The target was an acyl-CoA thioesterase from a Clostridiales bacterium: MFVSETRIHVRYADTDRMGIAHHSNYAVWFEEARTEFMAGLGYSYGRVEDEGVLLPLTDLCCSFKKPARYEQTLVVRVKAVRATCVRLRFHYEVVDAADNALVATGTTDHAWTDRALRPVNVMKLRPEIYRALKDCMREEA

The starting binder was a 114-residue nanobody, numbered sequentially along its chain: DVQLQESGGGLVQAGGSLRLSCAASGSLSDFYAVGWWRQAPGKEREFVARITRNGDIKLADSVKGRFTISIDSAENTLALQMNRLKPEDTAVYYCFAASYYDYWGQGTQVTVSS

Backbone model:
């Protein structure tokens, strides 16, 4: 199973007056992490979108375990946990880079669409992408 | 503007070795992944190998055990060591660097004679 890791540095602009990152940042951090995941899979988000296939977000869930603080370095771990011909779900684990302590977990659900946001069957339209996703979800050999 | 330049291609007899290099205008560590694809005449471009910025390596099944991908951080170069080459490895080899978008080099010809 392929797991992508993205390092995030919590900046002052990310935080409230107490130095704690606002929860909305997790959506942005998850997006960066899944973009890196897709590049690591061999299918950069920008290229796929330019080729006319989009992956809009339909649901986002985040569970907060510990506050993230200004100047903290986080690691966001991403894996694909469900892939069908029309849907894709990612799972996220956010840890403190210093001690691997769990900071947050989350999921995002996506639908494959064309540029008009109409659902498409990715297994028919881009079978190589569908196969790559199924392959990255298999247990390690 | 990201510029990638391949070198090291050429003609080699079957069973031989070649080492390809790719130099980048920006730091290779800034990309999510860097690697190699190849295109044989009349065929679509196919994946060969890539390394992610956290060190995860993937090789195509057809080259496992024969090819090795590496990064020289001091020289900021990506390398592909190709051993026990077969005529089927004949192709134009492209360096790529991936972030939100893909960036590609011009390609270098590798020809393996029987």
């Amino acid at each position: 199973m392929f797991v992508s890791e993205t390092r995030i540095h919590v900046r002052y602009a990310d935080t409230d007056r107490m130095g704690i990152a606002h929860h909305s940042n997790y959506a942005v951090w998850f997006e960066e992490a899944r973009t890196e995941f897709m590049a690591g899979l061999g299918y950069s988000y920008g290229r796929v979108e330019d080729e006319g296939v989009l992956l809009p977000l339909t649901d986002l869930c985040c569970s907060f375990k510990k506050p993230a603080r200004y100047e903290q370095t986080l690691v966001v771990r991403v894996k694909a946990v469900r892939a069908t011909c029309v849907r894709l779900r990612f799972h996220y684990e956010v840890v403190d880079a210093a001690d691997n302590a769990l900071v947050a977990t989350g999921t995002t659900d996506h639908a494959w669409t064309d540029r008009a946001l109409r659902p498409v069957n990715v297994m028919k339209l881009r079978p190589e992408i569908y196969r790559a996703l199924k392959d990255c979800m298999r247990e390690e050999a | 503007d990201v510029q990638l330049q391949e070198s090291g291609g050429g003609l080699v007899q079957a069973g031989g070795s070649l080492r390809l290099s790719c130099a980048a205008s920006g730091s290779l560590s800034d990309f999510y992944a860097v690697g190699w694809w190849r295109q044989a005449p009349g065929k679509e471009r196919e994946f060969v190998a890539r390394i992610t910025r956290n060190g995860d390596i993937k090789l195509a099944d057809s080259v496992k055990g024969r090819f090795t991908i590496s990064i020289d951080s001091a020289e900021n170069t990506l390398a592909l060591q190709m051993n026990r080459l077969k005529p089927e490895d004949t192709a134009v080899y492209y360096c790529f660097a991936a972030s939100y978008y893909d960036y590609w080099g011009q390609g270098t010809q590798v020809t393996v004679s029987s």

The site comprised the target's helical residues Glu32, Thr35, Glu36, Ala39, Gly40, Tyr45, Gly46, Arg47, Glu49 and Asp50, loop residues Phe2, Gly42, Tyr43 and Ser44, and strand residues Glu5 and Thr6. Structures and outcomes alike were computed rather than measured, each effect coming from a comparison of modelled interfaces.

At the start, binder Tyr32 in CDR1 lay against target Thr35, Glu36 and Ala39. In CDR2, Arg50 hydrogen-bonded to the backbone of target Gly40, Arg53 formed a salt bridge with target Glu36, and Asp56 rested on target Phe2. In CDR3, Tyr100 and Tyr101 met the target around Gly46, while Asp102 made a hydrogen bond to target Ser44 and a salt bridge to target Arg47.

In this binder, p.Arg53Phe with p.Tyr101Val greatly reduced predicted binding. Phenylalanine could not replace the arginine's salt bridge to target Glu36, and valine offered less surface than tyrosine to cover target Gly46. The mutant had no reliable binding pose, so this explanation, as in any such case, was an inference from the earlier contacts.

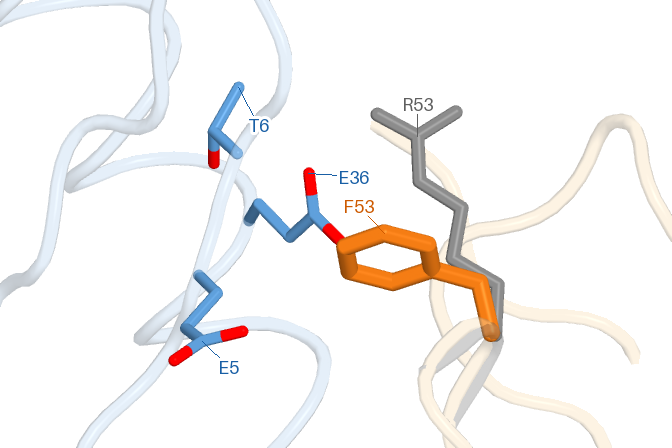
Binder p.Arg53Phe is overlaid on the earlier pose, with the old side chain gray, the new one orange, and target Glu5, Thr6 and Glu36 blue. Only one of the repeated predictions is pictured each time, with dashes for its possible hydrogen bonds; some don't hold up in repeat predictions, and the text doesn't count them.

The mutant carrying p.Tyr32Glu and p.Asp56Asn showed much poorer predicted binding than the starting design and could not be placed with confidence. Binder position 32 exchanged an aromatic ring for a negative charge beside target Glu36, inviting repulsion. The milder change beside target Phe2 may also have contributed.

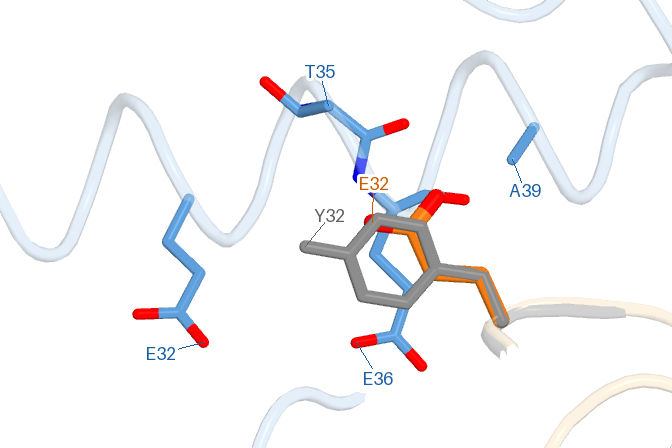
Binder p.Tyr32Glu is overlaid on the earlier pose near target Glu32, Thr35, Glu36 and Ala39.

The CDR3 pair p.Ser99Asn and p.Tyr101Asp merited a look, because it improved modelled binding. Asn99 brushed target Ala39 and Ser44, as serine had, and now also Thr35, while Asp101 only grazed target Ser44 and Gly46. Target Arg47 lost its salt bridge to binder Asp102 but gained contact with binder Trp37. These shifts did not clearly explain the gain. The mutant became the current lead.

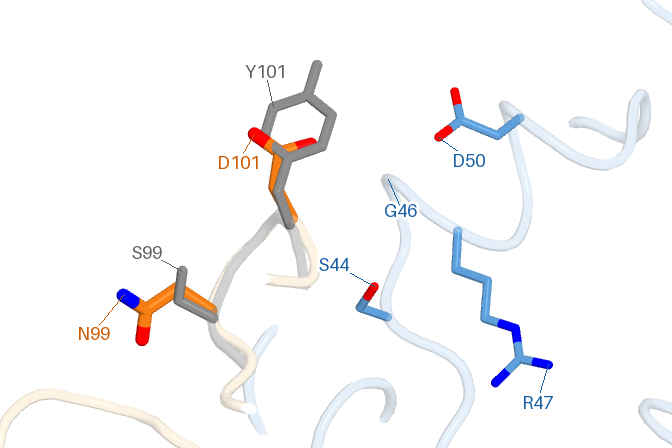
Binder p.Tyr101Asp and p.Ser99Asn appear with target Ser44, Gly46, Arg47 and Asp50.

By the model's reckoning, the mutant with p.Asn54Arg and p.Asp56Glu was a far weaker binder than the current lead. In CDR2, Asn54 had skimmed target Glu5 and Asp56 had leaned on target Phe2. Arginine might in principle have paired with that glutamate, but no dependable pose emerged, perhaps because the longer side chains fitted poorly.

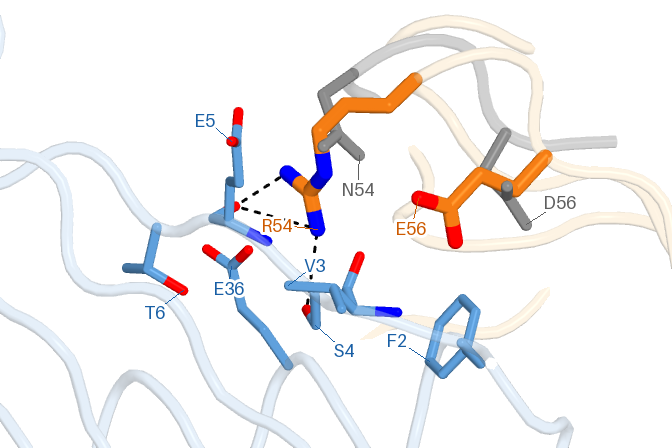
Binder p.Asn54Arg and p.Asp56Glu appear with target Phe2 through Thr6 and Glu36.

As far as predicted binding went, p.Arg53Lys with p.Lys58Val was strongly detrimental, leaving the pose uncertain. Lysine kept the positive charge of binder Arg53, but may have lacked the reach and geometry to engage target Glu36. Lys58 in CDR2 had no steady target contact, although replacing it could have acted indirectly.

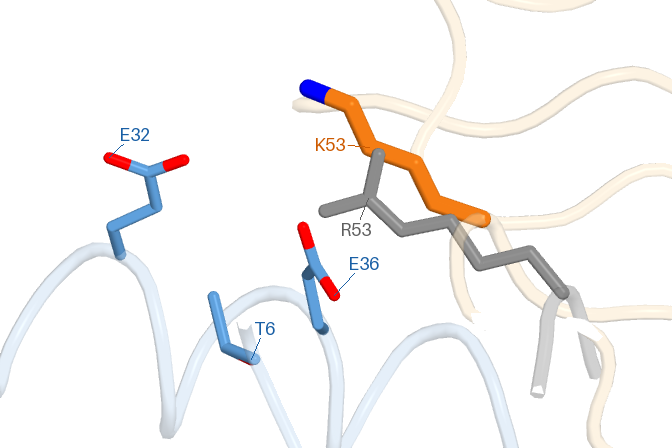
Binder p.Arg53Lys appears with target Thr6, Glu32 and Glu36.

In the current lead, p.Thr52Asp with p.Asp101Ser sharply reduced computed binding, and no convincing complex formed. Thr52 in CDR2 had sat against target Phe2, whose nonpolar ring would probably suit a carboxylate poorly. Binder Asp101 had little contact to lose, but the two effects were not separated.

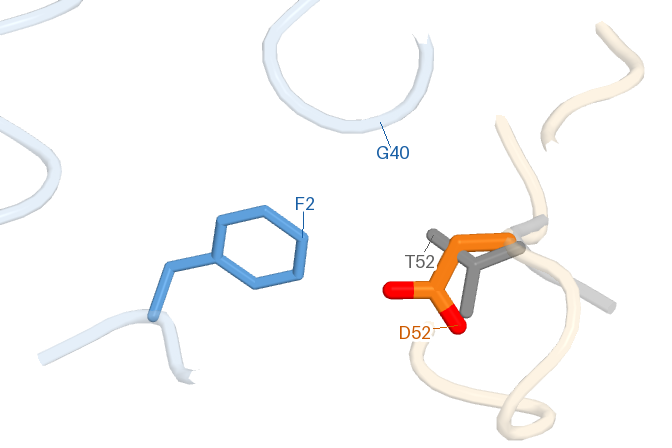
Binder p.Thr52Asp is overlaid on the earlier pose near target Phe2 and Gly40.

The mutant with p.Arg50Lys and p.Tyr100Phe showed far poorer predicted binding and no settled pose. Binder Tyr100 had lain against target Thr35, Tyr45, Gly46 and Glu49, with a backbone hydrogen bond to Gly46 and another hydrogen bond to Glu49. Phenylalanine kept the ring but lacked the hydroxyl, while lysine may have reached the backbone of target Gly40 less well than arginine. Both conservative mutations thus put a hydrogen bond at risk.

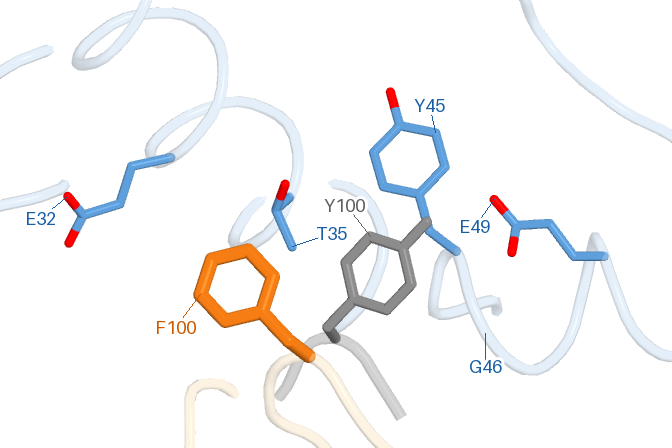
Binder p.Tyr100Phe is overlaid on the earlier pose near target Thr35, Tyr45, Gly46 and Glu49.

The CDR2 pair p.Arg50Tyr and p.Asp56Arg merited a look, because it severely impaired modelled binding. A rigid ring replaced the flexible hydrogen-bond donor to target Gly40, and a long cation replaced the short acid on target Phe2. Either could have spoiled the fit, and the pose was too uncertain to tell which.

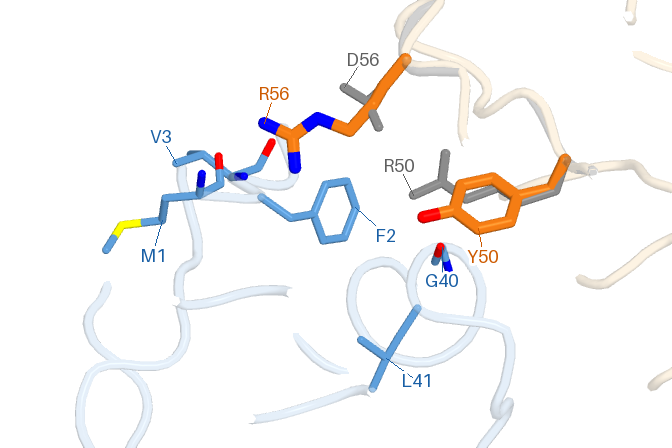
Binder p.Arg50Tyr and p.Asp56Arg are overlaid on the earlier pose near target Met1, Phe2, Val3, Gly40 and Leu41.

The mutant with p.Arg50Leu and p.Tyr100Ser was computed to bind much more weakly than the current lead, with no trustworthy placement. Leucine's side chain could not hydrogen-bond to target Gly40. Serine retained a hydroxyl, but was probably too short to reach target Glu49 or cover target Tyr45.

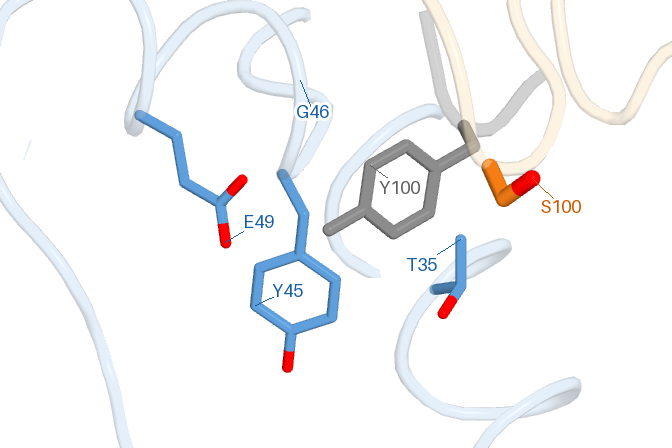
Binder p.Tyr100Ser appears with target Thr35, Tyr45, Gly46 and Glu49.

For predicted binding, p.Ala33Thr with p.Tyr100Leu was highly detrimental and left the complex unresolved. Ala33 in CDR1 had lightly touched target Ala39 and Gly40, where a branched side chain might have crowded the helix. Leucine at binder position 100 offered nonpolar bulk, but neither a flat ring nor a donor for target Glu49.

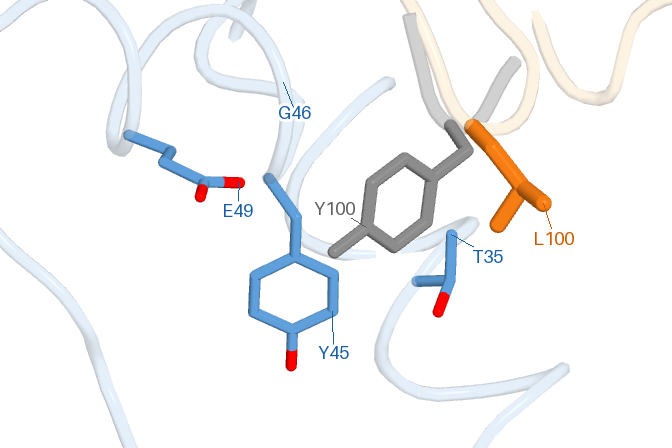
Binder p.Tyr100Leu appears with target Thr35, Tyr45, Gly46 and Glu49.

In this binder, p.Thr52Ser with p.Tyr100Ser greatly lowered expected binding, and no firm pose was found. Both mutations removed packing surface: a methyl group from the residue against target Phe2, and a whole ring from the one against target Tyr45. Keeping the two hydroxyls was apparently not enough.

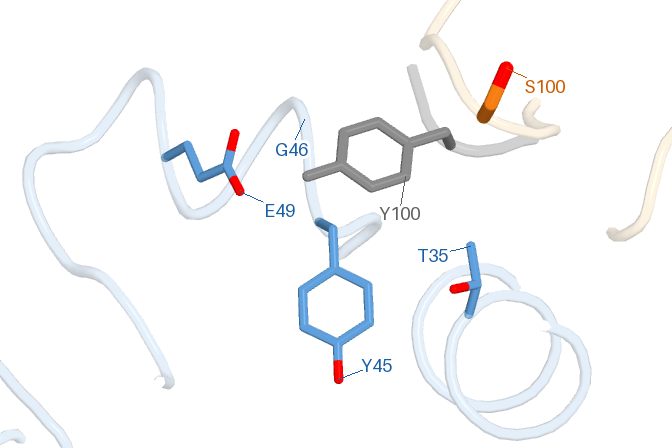
Binder p.Tyr100Ser is overlaid on the earlier pose near target Thr35, Tyr45, Gly46 and Glu49.

The mutant with p.Tyr32Asp and p.Tyr100Arg showed much poorer computed binding and lacked a reliable orientation. Aspartate would have brought a like charge next to target Glu36. Arginine could conceivably have paired with target Glu49, but the loss of two well-seated rings probably outweighed any such attraction.

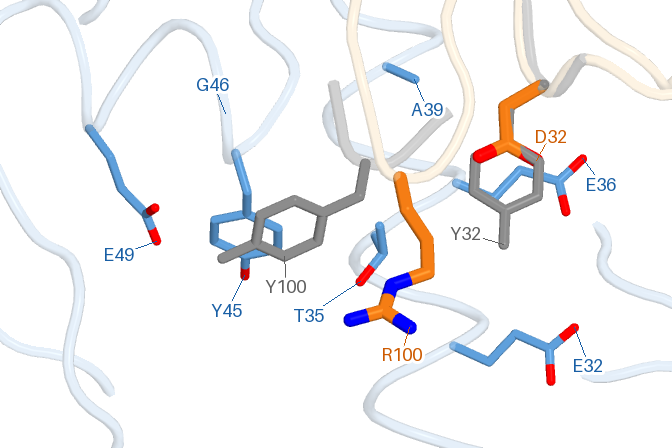
Binder p.Tyr100Arg and p.Tyr32Asp are overlaid on the earlier pose near target Thr35, Glu36, Ala39, Tyr45, Gly46 and Glu49.

The pair p.Asn54Ser and p.Ala98Ile merited a look, because it improved predicted binding. In CDR3, Ala98 had only grazed target Ala39 and Ser44, whereas isoleucine settled against both, plus target Gly42 and Tyr43. Binder Ser54 gave up a faint contact with target Glu5. Binder Tyr100 gained a backbone hydrogen bond to target Tyr45, and binder Asp102 traded its hydrogen bond to target Ser44 for packing. It also regained its salt bridge to target Arg47, which parted from binder Trp37. Filling spare room with isoleucine seemed the likelier cause, though it was not isolated. Both mutations passed into the current lead.

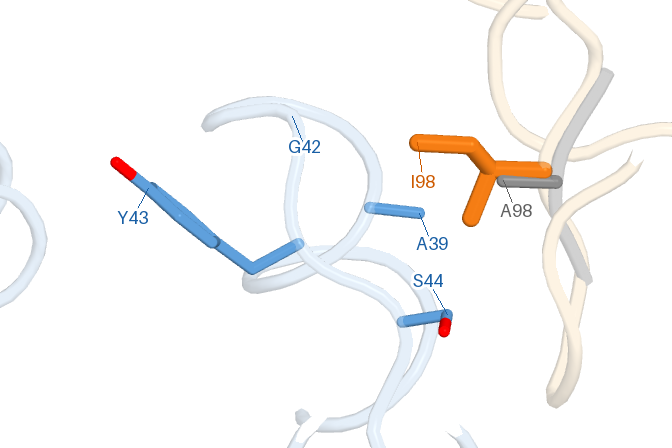
Binder p.Ala98Ile appears with target Ala39, Gly42, Tyr43 and Ser44.

By the model's reckoning, the mutant with p.Tyr32Arg and p.Asp101Gly was a far weaker binder than the current lead. Binder Arg32 kept the tyrosine's packing partners and even added salt bridges to target Glu32 and Glu36. However, binder Gly101 only skimmed target Ser44, binder Tyr100 lost its packing and backbone bond with target Tyr45, and binder Asp102 no longer rested on target Ser44. Glycine may have loosened CDR3, and new salt bridges did not guarantee a better interface.

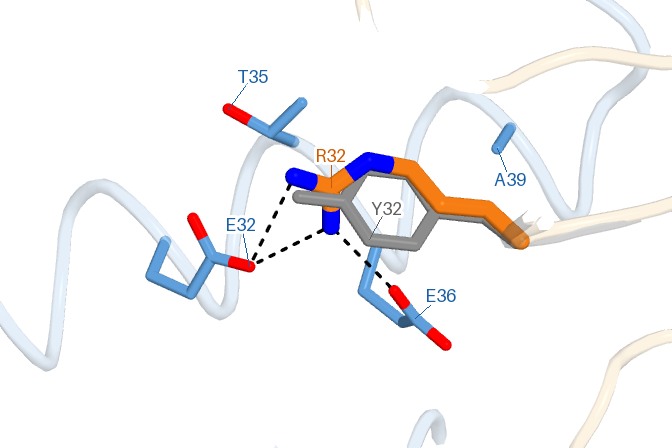
Binder p.Tyr32Arg appears with target Glu32, Thr35, Glu36 and Ala39.

As far as modelled binding went, p.Tyr32Asn with p.Arg53His was very harmful and gave no credible pose. Both original side chains had pressed against target Glu36. Asparagine offered less surface, and histidine, shorter and mostly neutral, was unlikely to preserve the salt bridge.

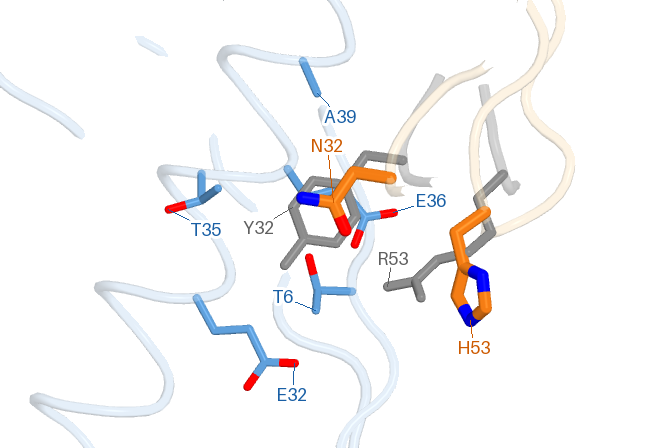
Binder p.Tyr32Asn and p.Arg53His appear with target Thr6, Glu32, Thr35, Glu36 and Ala39.

In the current lead, p.Tyr100Gln with p.Asp101Pro steeply reduced predicted binding, leaving the placement in doubt. Glutamine removed the ring that had covered target Tyr45 and Gly46. Proline replaced a residue with little contact, but may have bent the neighbouring binder backbone away from its hydrogen bonds to those same residues.

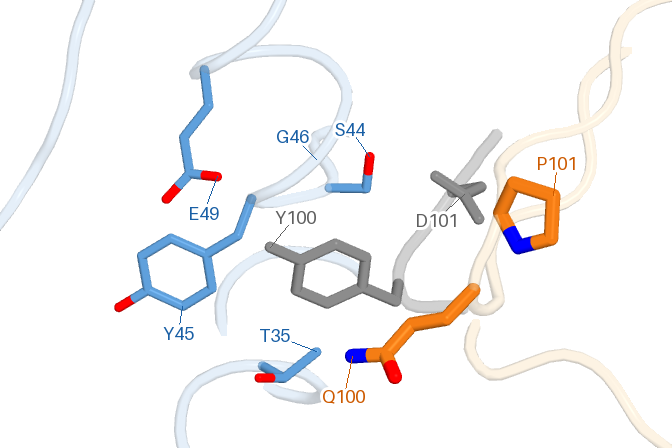
Binder p.Tyr100Gln and p.Asp101Pro appear with target Thr35, Ser44, Tyr45, Gly46 and Glu49.

The mutant with p.Ser29Leu and p.Asp101Tyr showed better predicted binding and became the current lead. Position 29 in CDR1 made no steady target contact before or after. The restored Tyr101 lay against target Gly46, where the absence of a side chain plausibly let a ring approach closely. This hinted that the earlier gain owed more to Asn99 than to Asp101, although none of these mutations was tested alone.

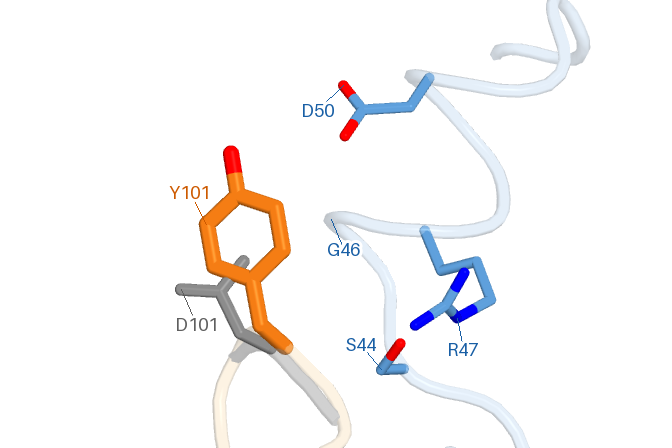
Binder p.Asp101Tyr appears with target Ser44, Gly46, Arg47 and Asp50.

That mutant was the best design overall: DVQLQESGGGLVQAGGSLRLSCAASGSLLDFYAVGWWRQAPGKEREFVARITRSGDIKLADSVKGRFTISIDSAENTLALQMNRLKPEDTAVYYCFAINYYDYWGQGTQVTVSS

It differed from the start by p.Ser29Leu, p.Asn54Ser, p.Ala98Ile and p.Ser99Asn. Its predicted binding was far better, and its interface was modelled with confidence.

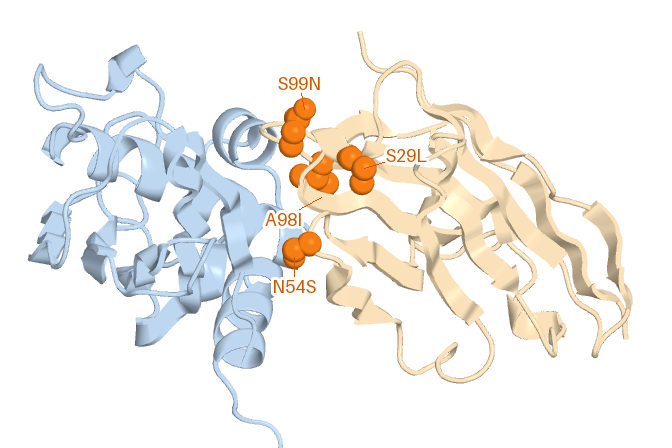
The final complex shows the target in pale blue, the binder in pale orange, and side chains that differ from the start as orange spheres.

Against this target, the predictions favored tyrosine at binder position 32 to cover target Thr35, Glu36 and Ala39, and at position 100 to cover target Tyr45 and Gly46 while hydrogen-bonding to target Glu49. In CDR2 they favored Arg50 for the backbone of target Gly40, Arg53 for target Glu36, and compact Thr52 and Asp56 beside target Phe2. CDR3 did best with nonpolar Ile98 against target Ala39, Gly42 and Ser44, aromatic Tyr101 on target Gly46, and acidic Asp102 engaging target Ser44 and Arg47.

Because mutations came in pairs, these preferences remained inferences. The predictions argued against replacing binder Tyr32, Arg50, Arg53 or Tyr100, even conservatively, against acids at positions 32 and 52, and against glycine or proline at position 101.